Student: How can a binder cover a surface rich in hydrophobic side chains while also satisfying the polar groups among them? The target is a sodium:proton antiporter from Actinomycetes, or possibly one domain of it.

Target sequence: MIPNPLRIGVYAGWLAGEVIRGALRIGVDVITPDLRMSPAIVALPLHCETDLEISTMASSITITPGTITLGIAPRTGDSPPTLYVHALYGQDRDSLIEELREMERRLLVMTRGRRAGERAMEGEPA

Starting minibinder, 75 residues: NFLIKMLKKRIKEFLITSEEDINRLKAIVKKADDDGDDEDEKKLAKSFIKIFKKLQKSAYFFMIKNLKINKKDNQ

A model of the two together, with the target as the first chain:
Amino acid sequence: MIPNPLRIGVYAGWLAGEVIRGALRIGVDVITPDLRMSPAIVALPLHCETDLEISTMASSITITPGTITLGIAPRTGDSPPTLYVHALYGQDRDSLIEELREMERRLLVMTRGRRAGERAMEGEPA
Amino acid sequence: NFLIKMLKKRIKEFLITSEEDINRLKAIVKKADDDGDDEDEKKLAKSFIKIFKKLQKSAYFFMIKNLKINKKDNQ
């Protein structure tokens, strides 16, 4: 099922906002003598299933200033597809993971529709 | 100085990694073309290639601008 152009536009618009927000956050840190950066690497198991969903998710993370997808571990048996993400602001890992899961929720809403996308995010990745 | 070093490294990693991601999407399109498969998925991938190329340029511009501001302040 292909999402209509409106859903693509909604996701792209939201993502563009995240890119701007991330760029501003880094810009403030560059000007400010305060050390707010706390780099971390986190593993993000995904609810994404298709190569397109996984690739788009990895790309969305990389394009957002402050996070980069370092690697993609494919699905193996009982293990879901997993992204390894380097974050500049990773001091609070729970908040970081929550932000990344919100990005994934919006992506799956875009690719699958609101009901199916939100349902896919329920429970632990499998 | 440490911040400038980290920002320069981040910009380099961003360019390399974002280009790899765009190429991965292009490979999805090429596979769909070769297989004669799923025209809808091909259209979606093509849309995101365009979106990510535009976002790549915008993010790069902002990061370079931030680097230039910091460089001037250190001179």

Tutor: Burying hydrophobic surface is favorable, but polar groups that lose their water need new partners. Two binder helices face this site. All the structures and binding effects we discuss are computed, and none is measured.

Student: Binder Ile51 rests against target Ala12. What does Ile51Arg do?

Tutor: The modelled interaction gets far weaker, and no reliable binding pose emerges. A long, charged side chain probably cannot fit this hydrophobic spot. We keep the parent, meaning the best design so far.

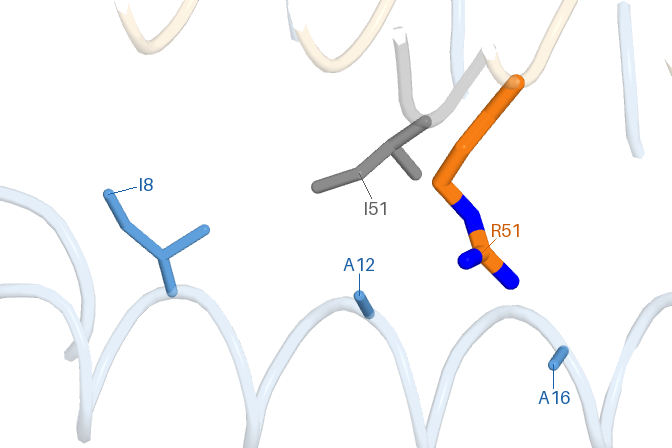
Ile51Arg near target Ile8, Ala12 and Ala16, with the old side chain gray, the new one orange and target residues blue. Dashes in these pictures mark polar contacts in a single prediction; only those that persist from model to model count as bonds in the text.

Student: And Leu25Val, where the leucine touches target Ser55?

Tutor: This design is predicted to bind much more weakly and cannot be placed confidently. Valine is shorter and less suited to helices, and either could matter.

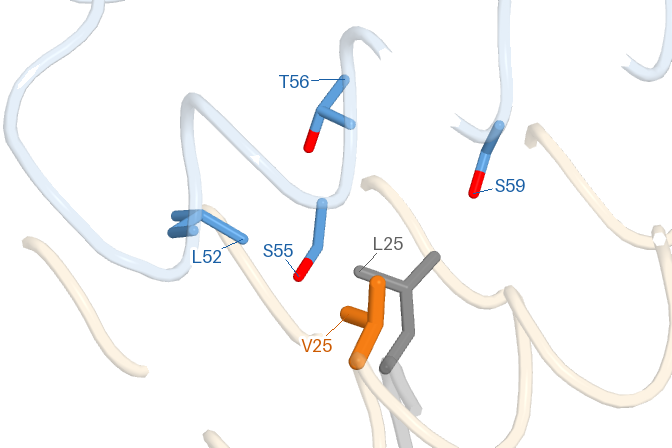
Leu25Val beside target Leu52, Ser55, Thr56 and Ser59.

Student: Binder Leu3 contacts target Val30 and Met37. What about Leu3Lys?

Tutor: The modelled interaction gets far stronger, making this the parent. Lysine forms a salt bridge with target Asp29, hydrogen-bonds to the backbone of Asp29, Thr32 and Asp34, and lies against Leu35. This loop seems to offer a cluster of oxygens suited to an ammonium group.

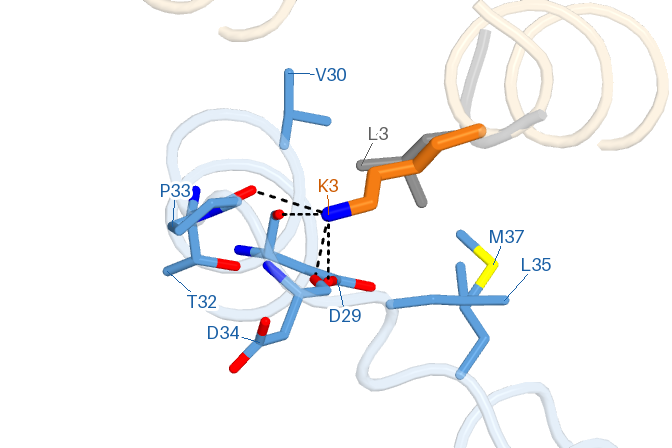
Leu3Lys at the target loop containing Asp29, Thr32, Asp34 and Leu35.

Student: What if Lys3Ile replaces that loop-binding lysine?

Tutor: Predicted binding is weaker, so lysine stays. Isoleucine touches only target Val30. Like leucine, it has no polar tip, which likely explains why both trail lysine.

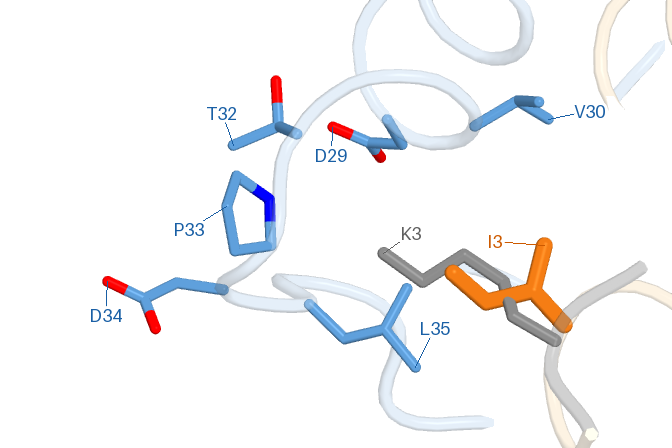
Lys3Ile near target Asp29, Val30, Thr32 and Asp34.

Student: Binder Asp21 touches target Ser59 and hydrogen-bonds to Thr62, while binder Phe62 meets target Ala23 and Leu24. How do Asp21Asn and Phe62Ala fare together?

Tutor: The modelled interaction is essentially unchanged, and the parent stays. Asparagine preserves the aspartate's contacts, alanine only grazes target Ala23, and binder Ile28 picks up target Leu52. Neither the charge nor the ring looks essential, although opposing effects could cancel.

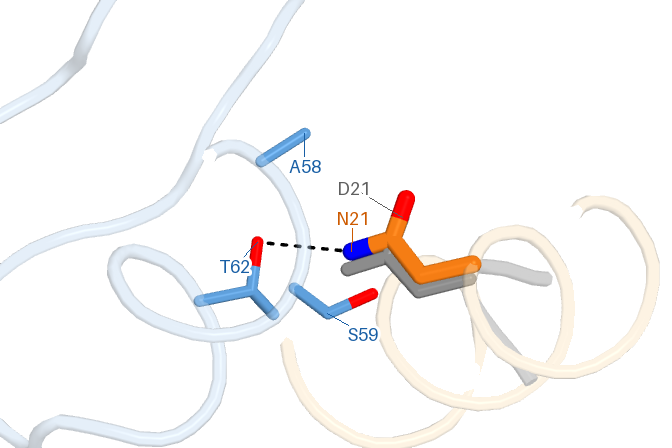
Asp21Asn beside target Ala58, Ser59 and Thr62.

Student: What about Glu13Tyr with Phe14Pro? The glutamate brushes target Ile68, and the phenylalanine sits against target Ile63.

Tutor: The pair is predicted to bind far more weakly, with no dependable pose. Proline probably disrupts the first helix, but its effect cannot be separated from the tyrosine's.

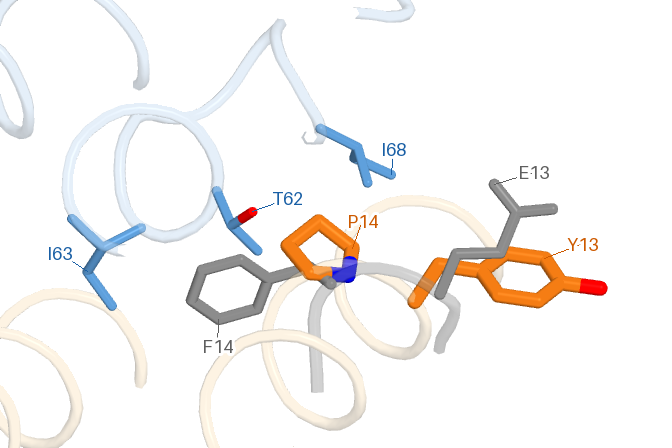
Glu13Tyr and Phe14Pro near target Thr62, Ile63 and Ile68.

Student: Binder Leu55 nestles among target Leu15, Ala16 and Ile63. What follows from Leu55His?

Tutor: A much weaker modelled interaction. Histidine keeps those neighbors and adds hydrogen bonds to the backbone of target Ala12 and Ala16. These presumably fail to repay the cost of burying a polar ring in a hydrophobic patch.

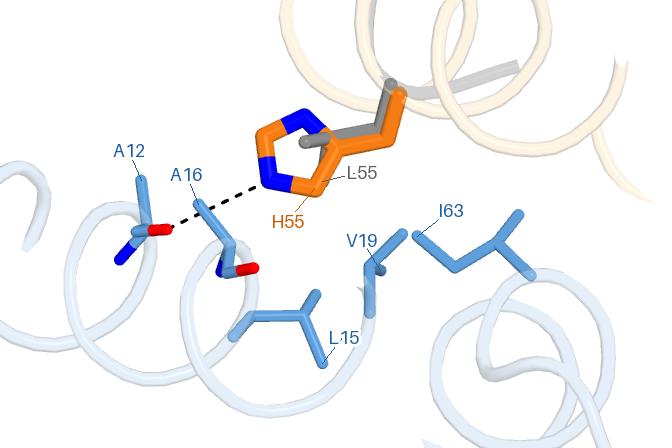
Leu55His among target Ala12, Leu15, Ala16 and Ile63.

Student: Binder Arg10 hydrogen-bonds to the backbone of target Gly66 and His86 and to the His86 side chain, and touches Ile68 and Leu88. What does Arg10His do?

Tutor: It is predicted to bind far more tightly and becomes the parent. Histidine gives up target His86, keeps the other contacts and also fits against Gly66 and Thr67. Binder Met6 gains target Pro39. A compact ring may suit this loop and strand better than a long, flexible arginine.

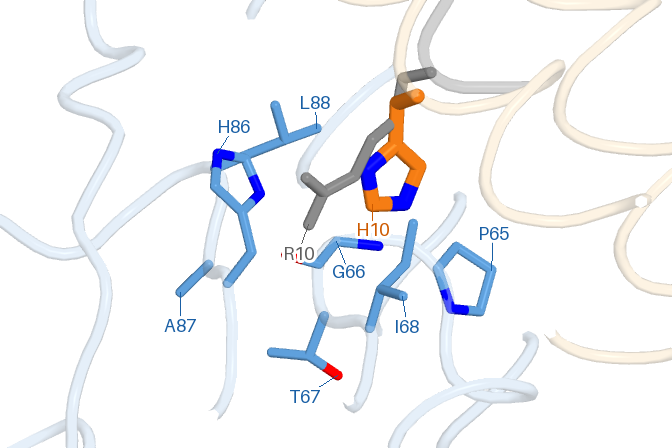
Arg10His near target Gly66, Thr67, Ile68, His86 and Leu88.

Student: And Leu44Met, where leucine contacts target Ile8 and Leu52?

Tutor: Predicted binding holds steady, so leucine remains. Methionine keeps target Leu52 and trades Ile8 for Pro3, Met110 and Thr111. Binder Ser47 gains target Ile8, while binder Asn70 loses its hydrogen bond to target Val30. The gains and losses may balance.

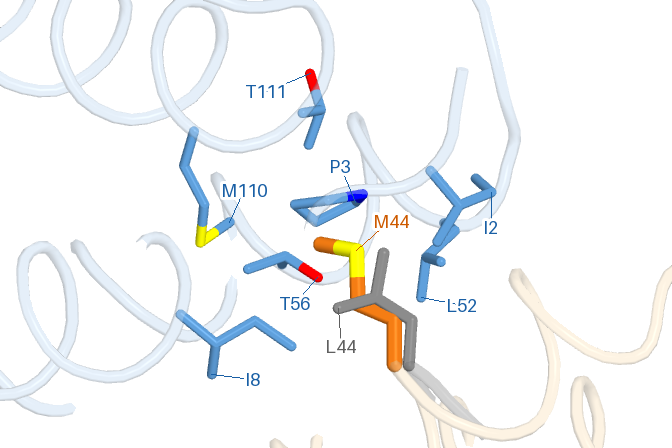
Leu44Met among target Pro3, Ile8, Leu52, Met110 and Thr111.

Student: Binder Ala45 only just reaches target Leu52. How does Ala45Ile compare?

Tutor: The modelled interaction is about the same, and the mutation is set aside. Isoleucine contacts target Ile2 and Leu52, but shifts elsewhere may offset this, including the lost hydrogen bond between binder Asp21 and target Thr62.

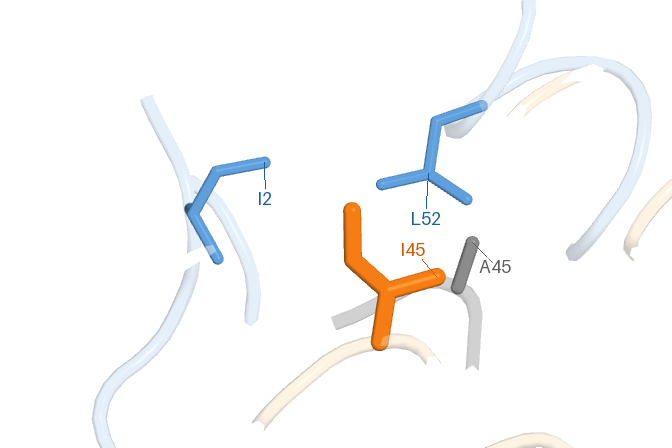
Ala45Ile beside target Ile2 and Leu52.

Student: Binder Arg24 lies along target Ser55 and Ile72. What about Arg24Leu?

Tutor: The modelled interaction gets weaker. Leucine retains target Ser55 but loses Ile72, suggesting that arginine's reach is useful.

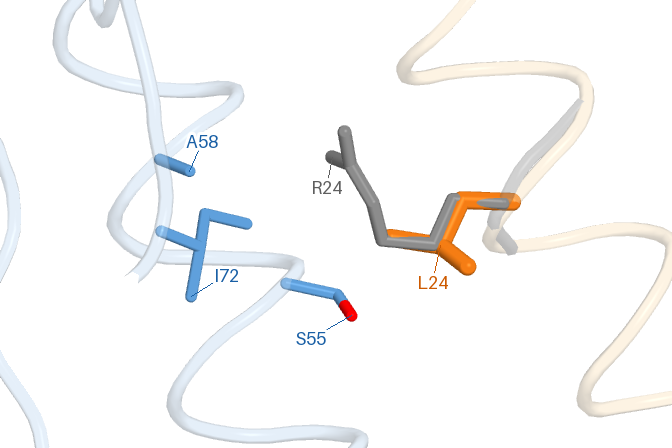
Arg24Leu near target Ser55, Ala58 and Ile72.

Student: In this parent, binder Phe14 covers target Thr62 and Ile63. What happens with Phe14Arg?

Tutor: Predicted binding weakens sharply. Arginine still touches both, hydrogen-bonds to their backbone and reaches target Ile68. Other contacts shift, with binder Phe2, Met6 and Asn66 among those affected. Burying a charge where the ring sits probably costs more than the new bonds return.

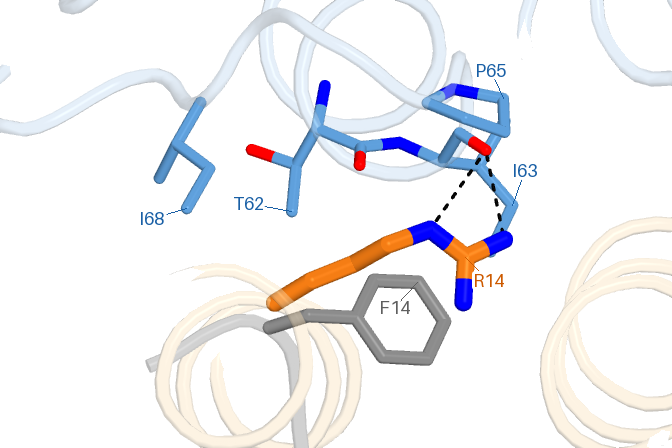
Phe14Arg beside target Thr62, Ile63 and Ile68.

Student: Suppose Leu44Met comes with Ser58Leu? Leu44 touches target Ile8 and Leu52, while Ser58 has no lasting target contact.

Tutor: Predicted binding is about level, and neither is kept. Methionine meets target Pro3, Leu52 and Thr111, and the new leucine reaches target Val19. Extra hydrophobic contact apparently need not help.

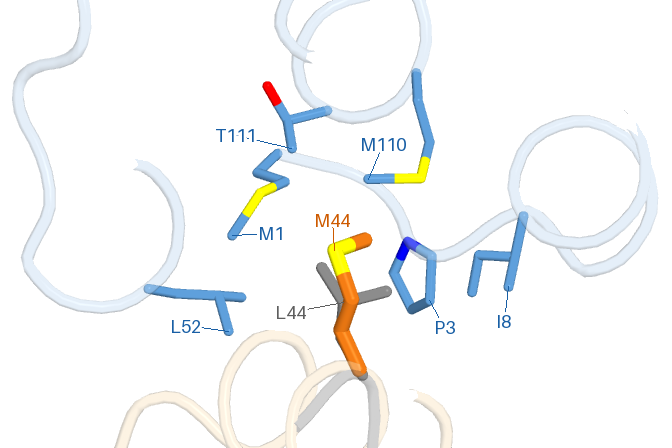
Leu44Met near target Pro3, Ile8, Leu52 and Thr111.

Student: Binder Lys43 has no consistent target partner, while binder Asn70 touches target Val30 and hydrogen-bonds to its backbone. What do Lys43Tyr and Asn70Leu do?

Tutor: Together they are predicted to bind more tightly, and both enter the parent. Tyrosine meets target Ile8, and leucine stays against target Val30 without the hydrogen bond. Binder Met6, Glu13 and Ser47 gain target Leu88, Leu70 and Ile8 respectively, while binder Asp21 loses its bond to target Thr62. Better hydrophobic coverage is a plausible reason, but neither mutation can take the credit alone.

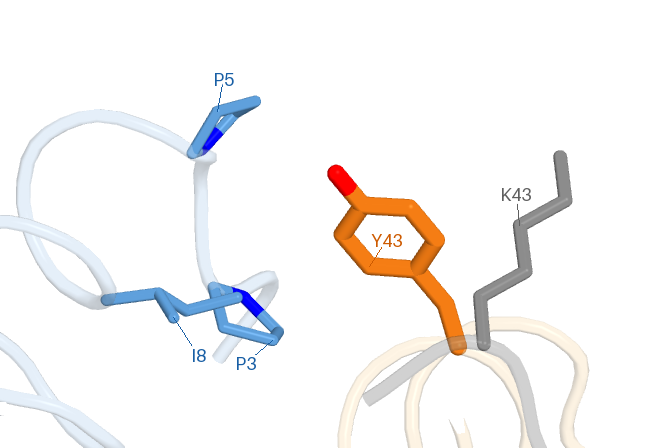
Lys43Tyr near target Pro3, Pro5 and Ile8.

Student: How about Asp40Glu with Glu41Asn? The aspartate contacts target Ile2 and Pro3, and Glu41 contacts target Leu52.

Tutor: The modelled interaction hardly moves, so the parent stands. Binder Glu40 makes no stable target contact, while Asn41 keeps target Leu52. The contacts at position 40 seem dispensable.

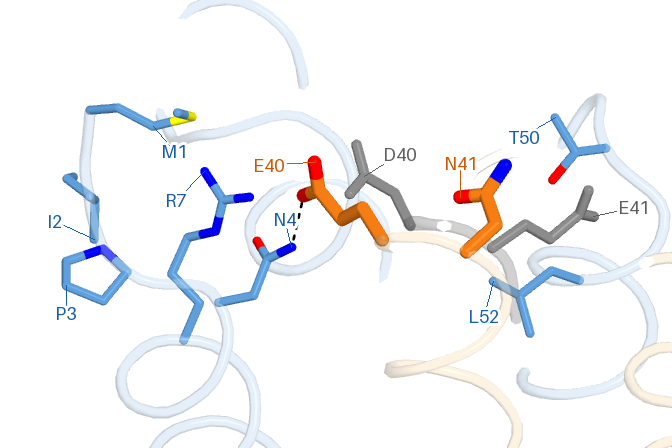
Asp40Glu and Glu41Asn near target Ile2, Pro3 and Leu52.

Student: And Ile4Leu, at a position with no persistent target contact?

Tutor: Predicted binding is much the same, and isoleucine stays. Leucine also finds no partner, which probably explains this, although binder Met6 loses target Leu88.

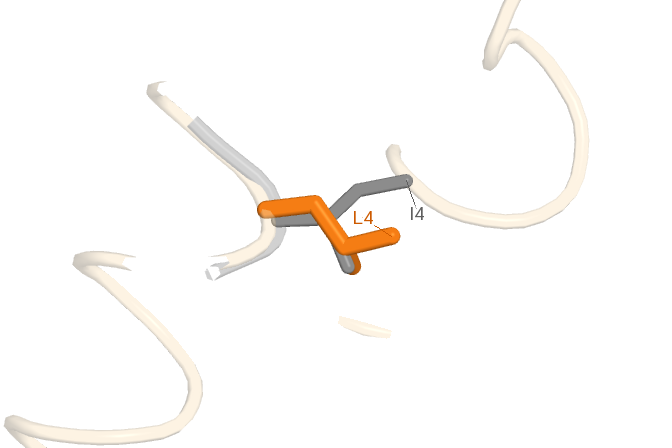
Ile4Leu, with no target residue close enough to draw.

Student: Binder Glu41 leans on target Leu52. What does Glu41Ala do?

Tutor: It leaves the modelled interaction about where it is and is not adopted. Alanine scarcely reaches target Leu52, and binder Glu13, Arg24 and Gln56 lose contacts too. The contacts do not explain why this costs so little.

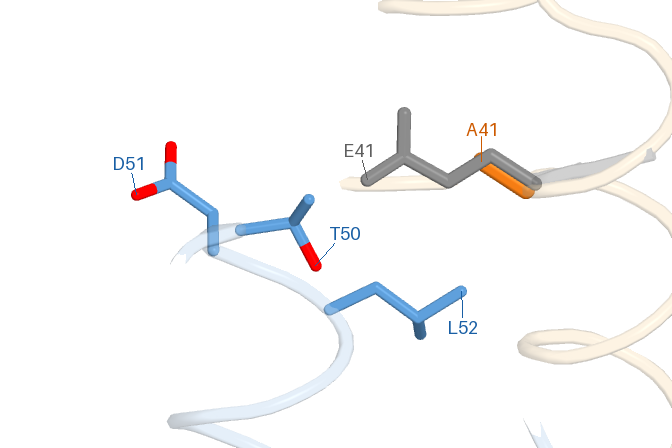
Glu41Ala beside target Thr50, Asp51 and Leu52.

Student: Which design comes out best overall?

Tutor: The one carrying Leu3Lys, Arg10His, Lys43Tyr and Asn70Leu. It is predicted to bind far more tightly than the starting design, with a confidently modelled interface.

Its sequence: NFKIKMLKKHIKEFLITSEEDINRLKAIVKKADDDGDDEDEKYLAKSFIKIFKKLQKSAYFFMIKNLKILKKDNQ

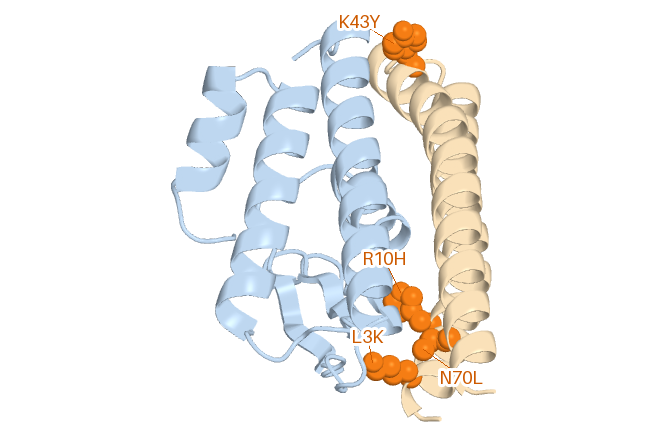
The final complex, with the target pale blue, the binder pale orange and side chains that differ from the start as orange spheres.

Student: So what does this target want from a binder?

Tutor: The predictions favor polar side chains where target loops offer backbone partners: binder Lys3 at the loop around target Asp29, and binder His10 beside target Gly66. They favor hydrophobic residues at binder Phe14, Leu25, Ile51 and Leu55, arginine over leucine at 24, and Tyr43 with Leu70 as a pair. Binder Phe48 and Phe52 also lie against the target's helices, though no mutation tests them.

Binder positions 4, 21, 40, 41, 44, 45, 58 and 62 tolerate the mutations tried, without predicted gain. The predictions argue against shortening Leu25 to valine, probably against proline within the first helix, and against charged or polar replacements at 14, 51 and 55, even when these add hydrogen bonds.